User: The target is a bacterial toxin 28 domain-containing protein from Bradymonadales.

Target sequence: MSSPRGSPGVLVHNQCFPLSDRYSADNYLDKLDRSHLEAVARESRGEVVARRPDGQPFDHIQEVADARQGIGNTIRDVNARLACPGTSVDERAALEVALSRASSIRDNVDNYLRNSGALNSVLEKTR

Starting nanobody binder, numbered sequentially along the chain: DVQLVESGGGLVQPGGSLRLSCAASESFFSRNQAAWYRQGPGEQRELVAVIYGVLGTHYADSVKGRFTISRDNAKNMVYLLMSNLRPEDTAVYYCNRLSSTPWGQGTQVTVSS

Advisor: Every structure and binding effect described here is a computational prediction, not a measurement.

User: Would the binder's Arg31→Leu variant bind more weakly than the starting design, or more strongly?

Advisor: More weakly, the prediction says. This CDR1 mutation trades a positive charge for a hydrophobic side chain. Neither design has a reliable placement on the target, so contacts cannot explain the decline. Arg31 stays.

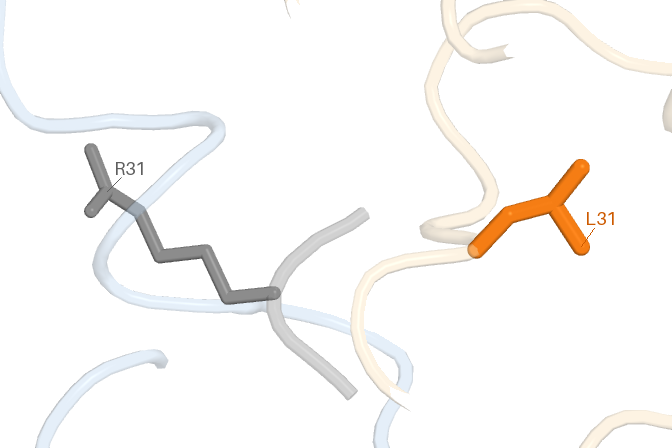
Arg31→Leu, with the old binder laid onto the new pose, the old side chain gray and the new one orange; target residues, otherwise blue, are too distant to appear. Dashes in these pictures mark polar contacts in a single prediction; the text follows the consensus of the predictions, so the two can differ.

User: Does Val54→Phe sacrifice binding strength?

Advisor: Yes, predicted strength falls. A small branched side chain in CDR2 becomes a large aromatic one, but the binder's position is uncertain with either, leaving no dependable structural explanation. The starting design stands.

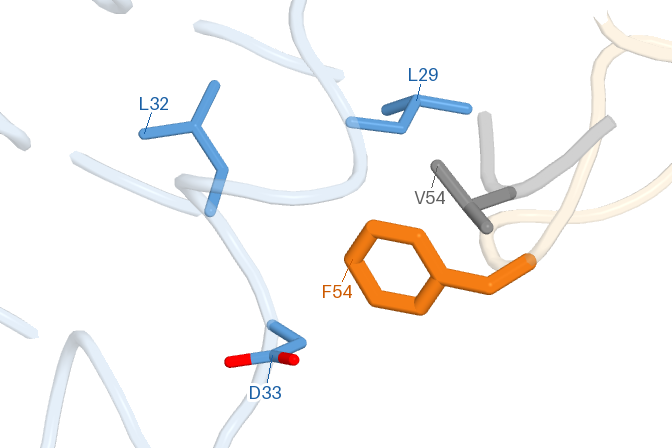
Val54→Phe near target Leu29, Leu32 and Asp33, with the old binder laid onto the new pose.

User: Does Tyr52→Lys enhance binding?

Advisor: No, it reduces predicted binding. A flexible, positively charged chain replaces an aromatic ring in CDR2. There is still no trustworthy interface to interpret, and the mutation is dropped.

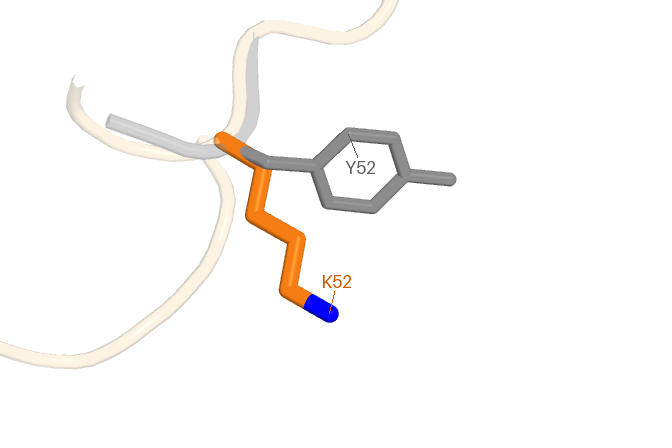
Tyr52→Lys, with the old binder overlaid on the new pose and no target residue close enough to draw.

User: Would Ser100→Phe bind better or worse than the best design so far?

Advisor: Worse, as modelled. Exchanging a small polar side chain in CDR3 for a bulky hydrophobic ring leaves the docking unresolved, so the cause is unclear. Ser100 stays.

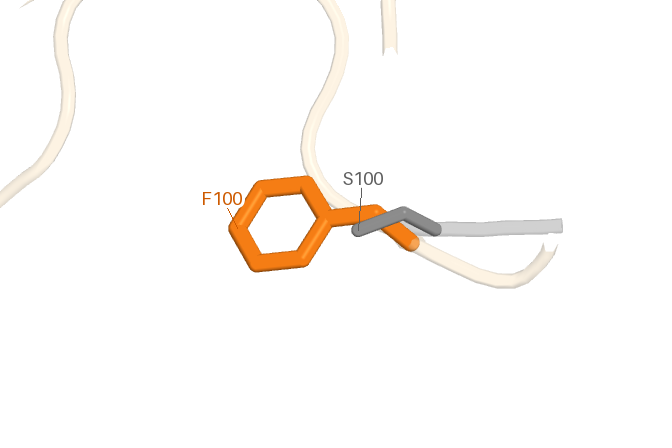
Ser100→Phe, with the old binder overlaid on the new pose and no target residue within drawing range.

User: Verdict on Val54→Thr?

Advisor: Predicted to be detrimental. Threonine keeps valine's branched shape in CDR2 but swaps a methyl for a hydroxyl. Without a credible pose, that polarity cannot be tied to any contact. The starting design remains the best so far.

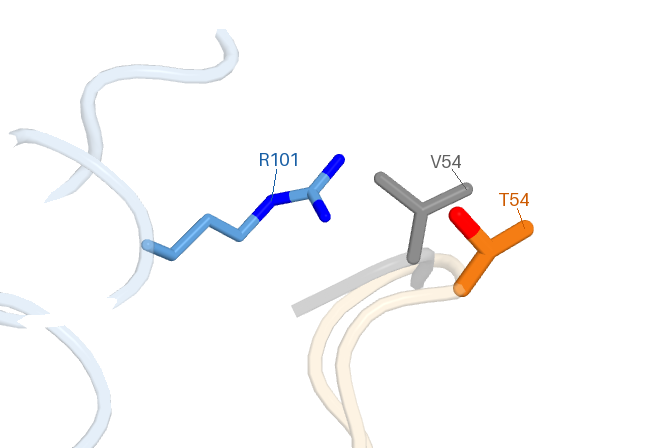
Val54→Thr near target Arg101, with the old binder laid onto the new pose.

User: Pick the word for Tyr52→Phe binding: stronger or weaker?

Advisor: Stronger, by prediction. The binder now takes a defined pose, with Phe52 of CDR2 resting against Ala94 and Ala98 on a target helix. The mutation removes only tyrosine's hydroxyl. Those alanines offer nonpolar methyl groups, so a plausible reading is that a plain ring can settle there without burying a polar group that lacks a partner. Phe52 is carried forward.

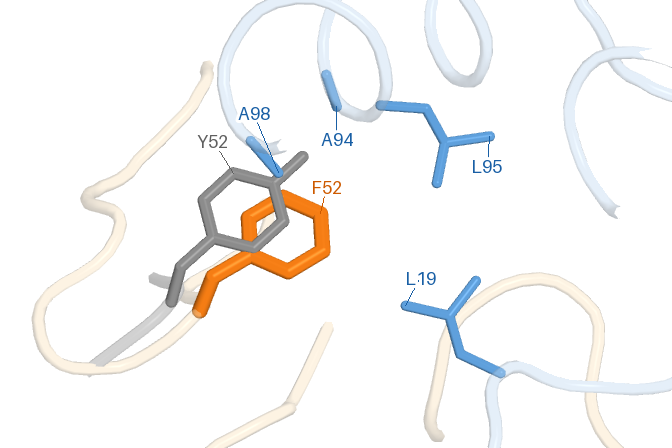
Tyr52→Phe with target Leu19, Ala94, Leu95 and Ala98.

User: Would Phe52→Arg bind more weakly than the best design so far, or more strongly?

Advisor: Far more weakly, according to the prediction. The ring that lies against target Ala94 and Ala98 is gone, and the binder no longer docks reliably. Arginine's charged tip is probably costly to bury on this nonpolar patch. Phe52 stays.

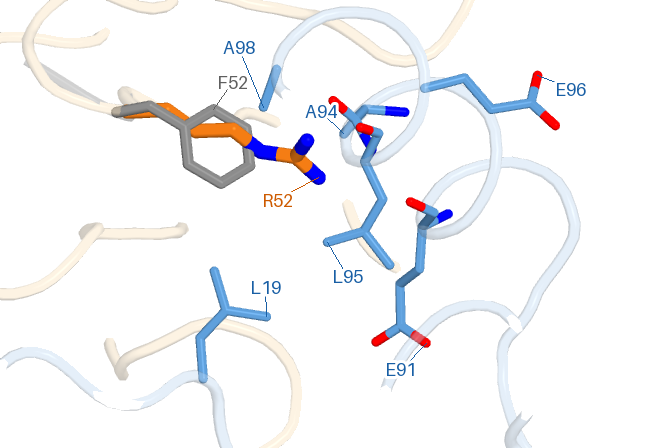
Phe52→Arg laid onto the earlier pose, with target residues including Leu19, Ala94, Leu95 and Ala98.

User: Does Ser99→Ala sacrifice binding strength?

Advisor: No, computed strength is about the same. Ser99 in CDR3 hydrogen-bonds to target Arg81 and Glu91, and alanine bonds to both through its backbone, which may be why the hydroxyl is dispensable. Binder Gln33 gains contact with target Leu19, and binder Tyr37 with Glu91, while binder Val54 loses its backbone hydrogen bond to target Asp26. With no clear gain, Ser99 stays.

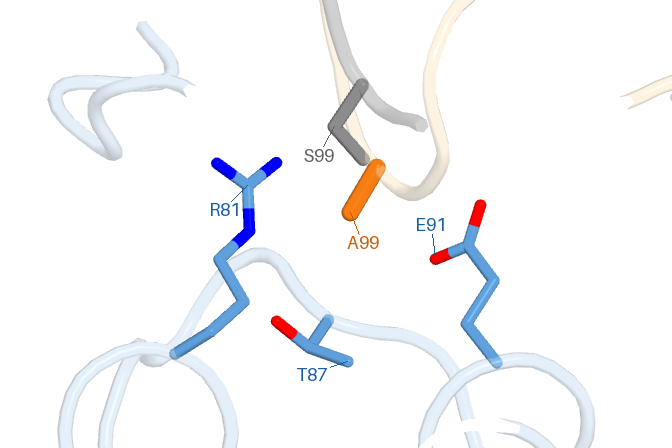
Ser99→Ala with target Arg81, Thr87 and Glu91.

User: Does His58→Tyr enhance binding?

Advisor: Yes, predicted binding improves greatly. Both CDR2 side chains lie against target Ala93 and Ala94, but tyrosine's larger ring may cover that helical surface better.

Changes elsewhere could also contribute. Binder Asn32 gains a hydrogen bond to the backbone of target Ser20, and binder Val50 and Leu55 meet target Ala94 and Ala98, respectively. Binder Glu46 no longer sits near the like charge of target Asp90, although Leu55 gives up a backbone hydrogen bond to target Arg101. Tyr58 joins Phe52 in the best design so far.

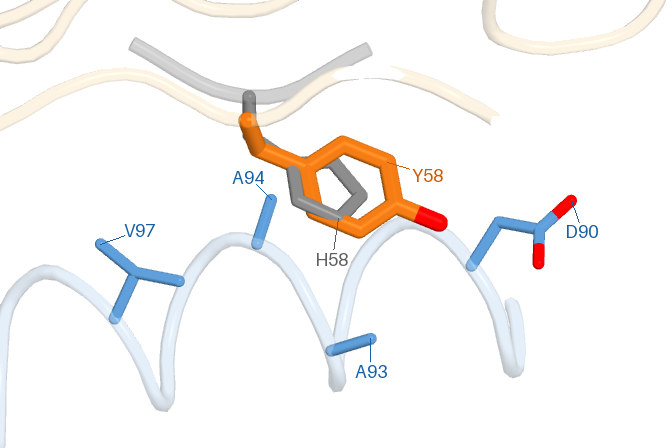
His58→Tyr with target Asp90, Ala93, Ala94 and Val97.

User: Would Thr57→Ile bind better or worse than that design?

Advisor: Neither; the prediction is about the same. Both CDR2 side chains only graze target Val97, so the added hydrophobicity probably has little to act on. Binder Tyr58 picks up contact with Val97, while binder Arg97 loses contact with target Pro18. Thr57 stays.

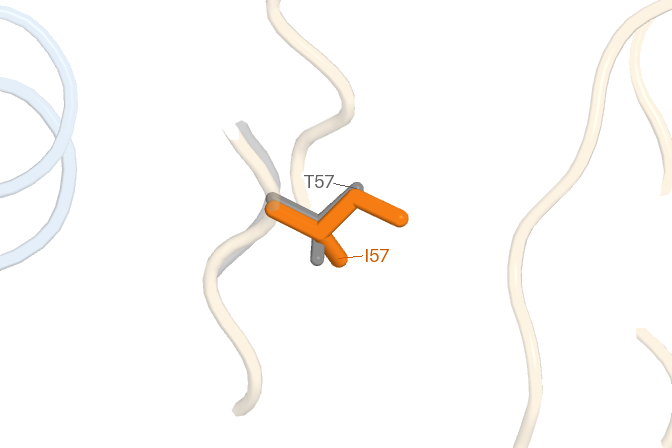
Thr57→Ile, with no target residue close enough to draw.

User: Verdict on Leu98→Ser?

Advisor: Roughly neutral, as computed. Leu98 in CDR3 nestles against target Glu91 and Leu95, and its backbone hydrogen-bonds to target Arg81. Serine instead touches Phe17 and Pro18 in a target loop. Binder Gln33, Val50 and Phe52 also gain contacts with Phe17, while target Asp26 loses its hydrogen bond with binder Val54 and its salt bridge with binder Arg71. These changes appear to cancel, and Leu98 stays.

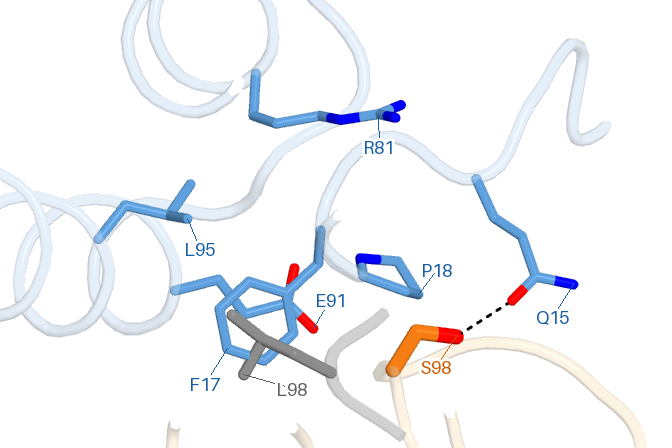
Leu98→Ser with target Gln15, Phe17, Pro18, Arg81, Glu91 and Leu95.

User: Pick the word for Phe52→Tyr binding: stronger or weaker?

Advisor: Weaker, by a large predicted margin. In the best design so far, Phe52 fits among target Leu19, Ala94, Leu95 and Ala98, whereas tyrosine keeps only Ala98. The binder shifts, and its Val54 loses contact with target Ala25 and the backbone bond to Asp26. Even with Tyr58 present, this hydrophobic site seems to accommodate a hydroxyl poorly. Phe52 stays.

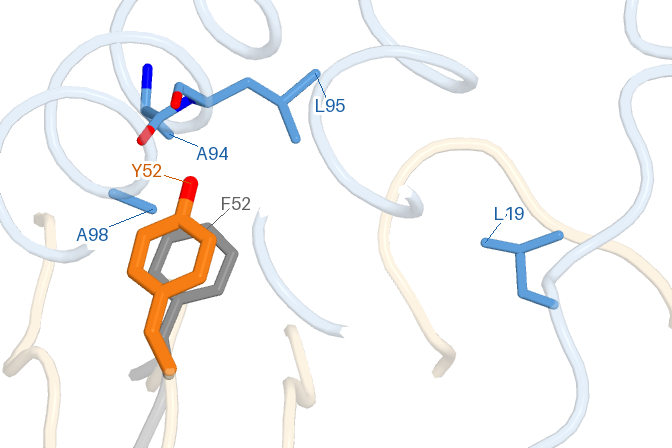
Phe52→Tyr with target Leu19, Ala94, Leu95 and Ala98.

User: Would Phe52→Thr bind more weakly or more strongly?

Advisor: Much weaker binding is expected. The packing against target Leu19, Ala94, Leu95 and Ala98 gives way to an uncertain placement. Threonine is probably too short and polar to span those residues as the ring does, so Phe52 is kept.

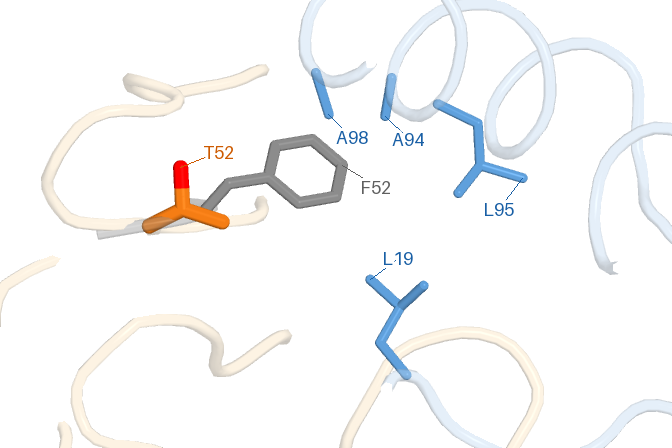
Phe52→Thr with target Leu19, Ala94, Leu95 and Ala98.

User: Does Leu98→Arg sacrifice binding strength?

Advisor: Yes, the predicted loss is large. Leucine contacts target Arg81, Glu91 and Leu95, but with arginine no dependable pose emerges. Although Glu91 might look like a salt-bridge partner, a long cationic side chain could crowd the site or be repelled by Arg81. Leu98 stays.

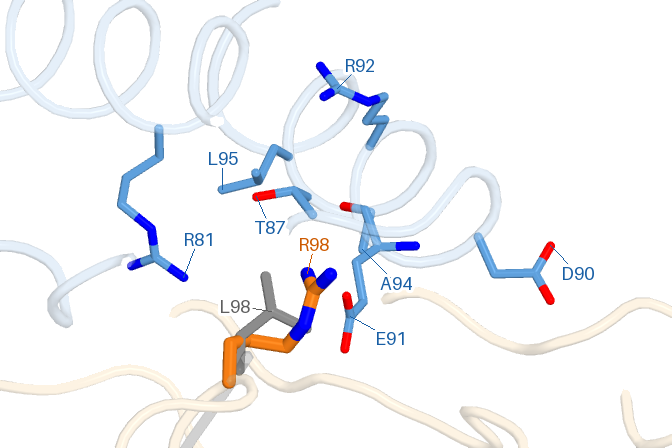
Leu98→Arg laid onto the earlier pose, with target residues including Arg81, Glu91 and Leu95.

User: Does Leu55→Lys enhance binding?

Advisor: No, modelled binding drops sharply. Leu55 in CDR2 sits against target Ala25, Ala98, Arg101 and Ala102. Lysine loses that packing and makes a backbone hydrogen bond to target Asp26 in a shifted pose. Binder Phe52 trades target Leu95 for Val97, and binder Asn32 and Val50 lose their contacts with target Ser20 and Ala94. A positive charge probably fits poorly among alanines and beside an arginine. Leu55 stays.

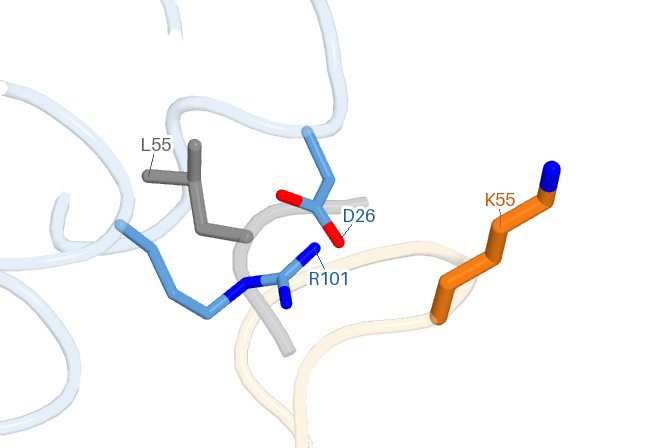
Leu55→Lys near target Asp26 and Arg101, with the old binder laid onto the new pose.

User: Would Leu98→Glu bind better or worse than the best design so far?

Advisor: Worse, in the prediction. Glutamate gives up leucine's contacts with target Arg81, Glu91 and Leu95 and touches Pro18 as the binder moves. Binder Ser99 gains a backbone hydrogen bond to Glu91, but binder Asn32 loses its bond to target Ser20, and binder Val54 loses its Ala25 packing and Asp26 bond. Repulsion from Glu91 may drive the movement. Leu98 stays.

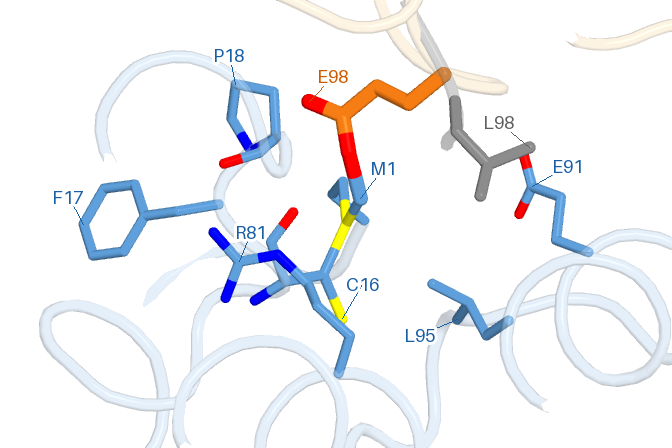
Leu98→Glu with target residues including Phe17, Pro18, Arg81, Glu91 and Leu95.

User: Verdict on Arg97→His?

Advisor: Predicted to be about neutral. Arg97 in CDR3 leans on target Pro18, whereas histidine has no consistent target partner. Binder Ser99 takes up contact with Pro18, and the backbone of binder Ser30 bonds to target Ser24, while binder Asn32 loses its bond to target Ser20. Other residues seem to compensate, but without an improvement Arg97 stays.

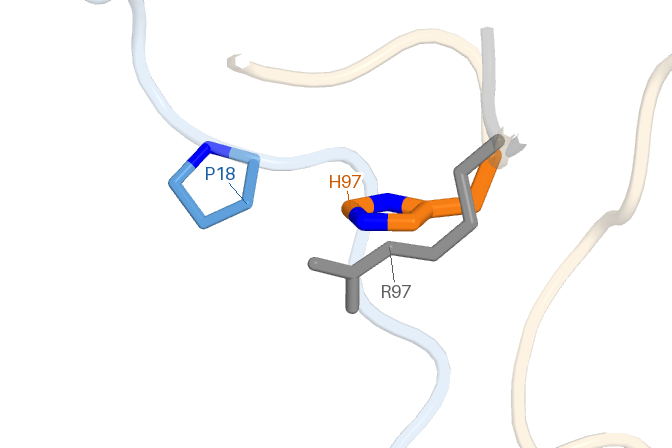
Arg97→His with target Pro18.

User: Pick the word for Leu98→Tyr binding: stronger or weaker?

Advisor: Weaker, as computed. Tyrosine keeps the packing against target Glu91 and Leu95, adds Ala94 and hydrogen-bonds to the backbone of Glu91. However, the backbone bond to target Arg81 disappears, as does the bond from binder Asn32 to target Ser20. This mixed exchange does not clearly explain the decline, though the ring may be too bulky. Leu98 stays.

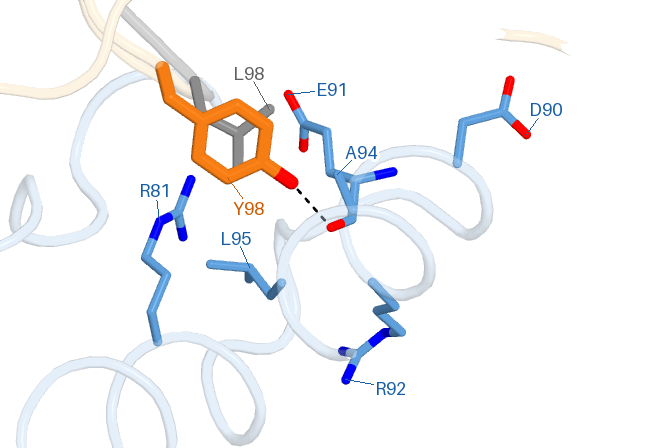
Leu98→Tyr with target residues including Arg81, Glu91, Ala94 and Leu95.

User: Would Val54→Phe, made now on the best design so far, bind more weakly or more strongly?

Advisor: More strongly, the prediction says. Val54 touches target Ala25, Asp26 and Leu29, with a backbone hydrogen bond to Asp26. Phenylalanine keeps Ala25 and Leu29 and reaches target Tyr28, Ile71, Thr74 and Ile105, apparently filling a largely hydrophobic pocket between helices.

The backbones of binder Leu55 and Thr57 gain hydrogen bonds to target Arg101, and binder Tyr58 meets target Val97. These gains seem to outweigh the lost Asp26 interactions, including its salt bridge with binder Arg71, and some lost packing by binder Val50 and Leu55.

The same mutation is unfavorable in the starting design, which suggests that the ring helps only once the binder is seated at this site. Phe54 is kept.

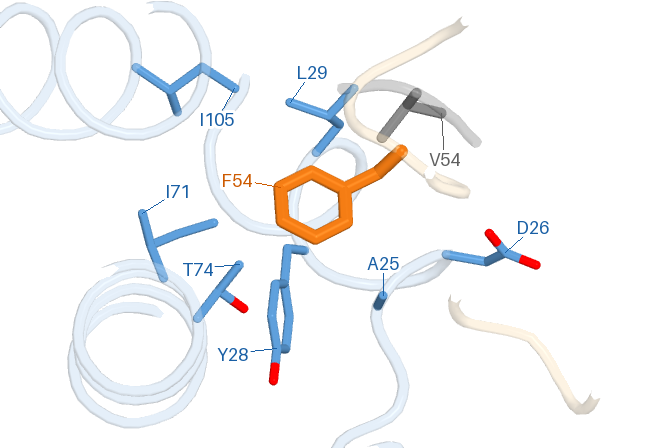
Val54→Phe with target Ala25, Asp26, Tyr28, Leu29, Ile71, Thr74 and Ile105.

User: Which design is best overall?

Advisor: Tyr52→Phe/Val54→Phe/His58→Tyr, with every mutation in CDR2. It is predicted to bind far better than the starting design, with moderate confidence in the modelled interface.

Final sequence: DVQLVESGGGLVQPGGSLRLSCAASESFFSRNQAAWYRQGPGEQRELVAVIFGFLGTYYADSVKGRFTISRDNAKNMVYLLMSNLRPEDTAVYYCNRLSSTPWGQGTQVTVSS

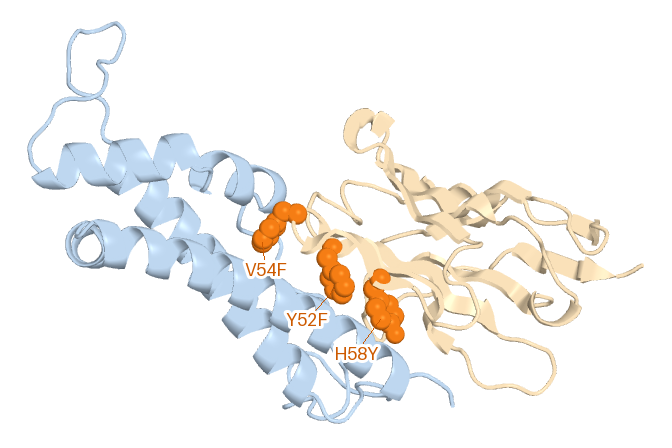
The whole final complex, with the target pale blue, the binder pale orange and the side chains of Tyr52→Phe/Val54→Phe/His58→Tyr as orange spheres.

User: What does this target want from a binder?

Advisor: The predictions favor a hydrophobic CDR2 laid across the target's helices. Binder position 52 prefers phenylalanine against target Leu19, Ala94, Leu95 and Ala98. Tyrosine at 58 covers target Ala93, Ala94 and Val97, and leucine at 55 suits target Ala98, Arg101 and Ala102. With those in place, phenylalanine at 54 reaches the pocket around target Tyr28, Leu29, Ile71 and Ile105.

Modelled hydrogen bonds surround this core. Binder Asn32, Gln33 and Ser100 engage the target's loop backbone at Ser20, Leu19 and Cys16, and framework Tyr37 bonds to target Glu91. The binder's backbone meets target Arg101 at positions 55 and 57, and target Arg81 at 98.

There is some freedom in the binder, since Ile57, His97, Ser98 and Ala99 each leave predicted binding about level. The predictions disfavor tyrosine, threonine or a positive charge at 52, lysine at 55, and arginine, glutamate or tyrosine at 98, where an uncharged side chain of modest size appears to fit best.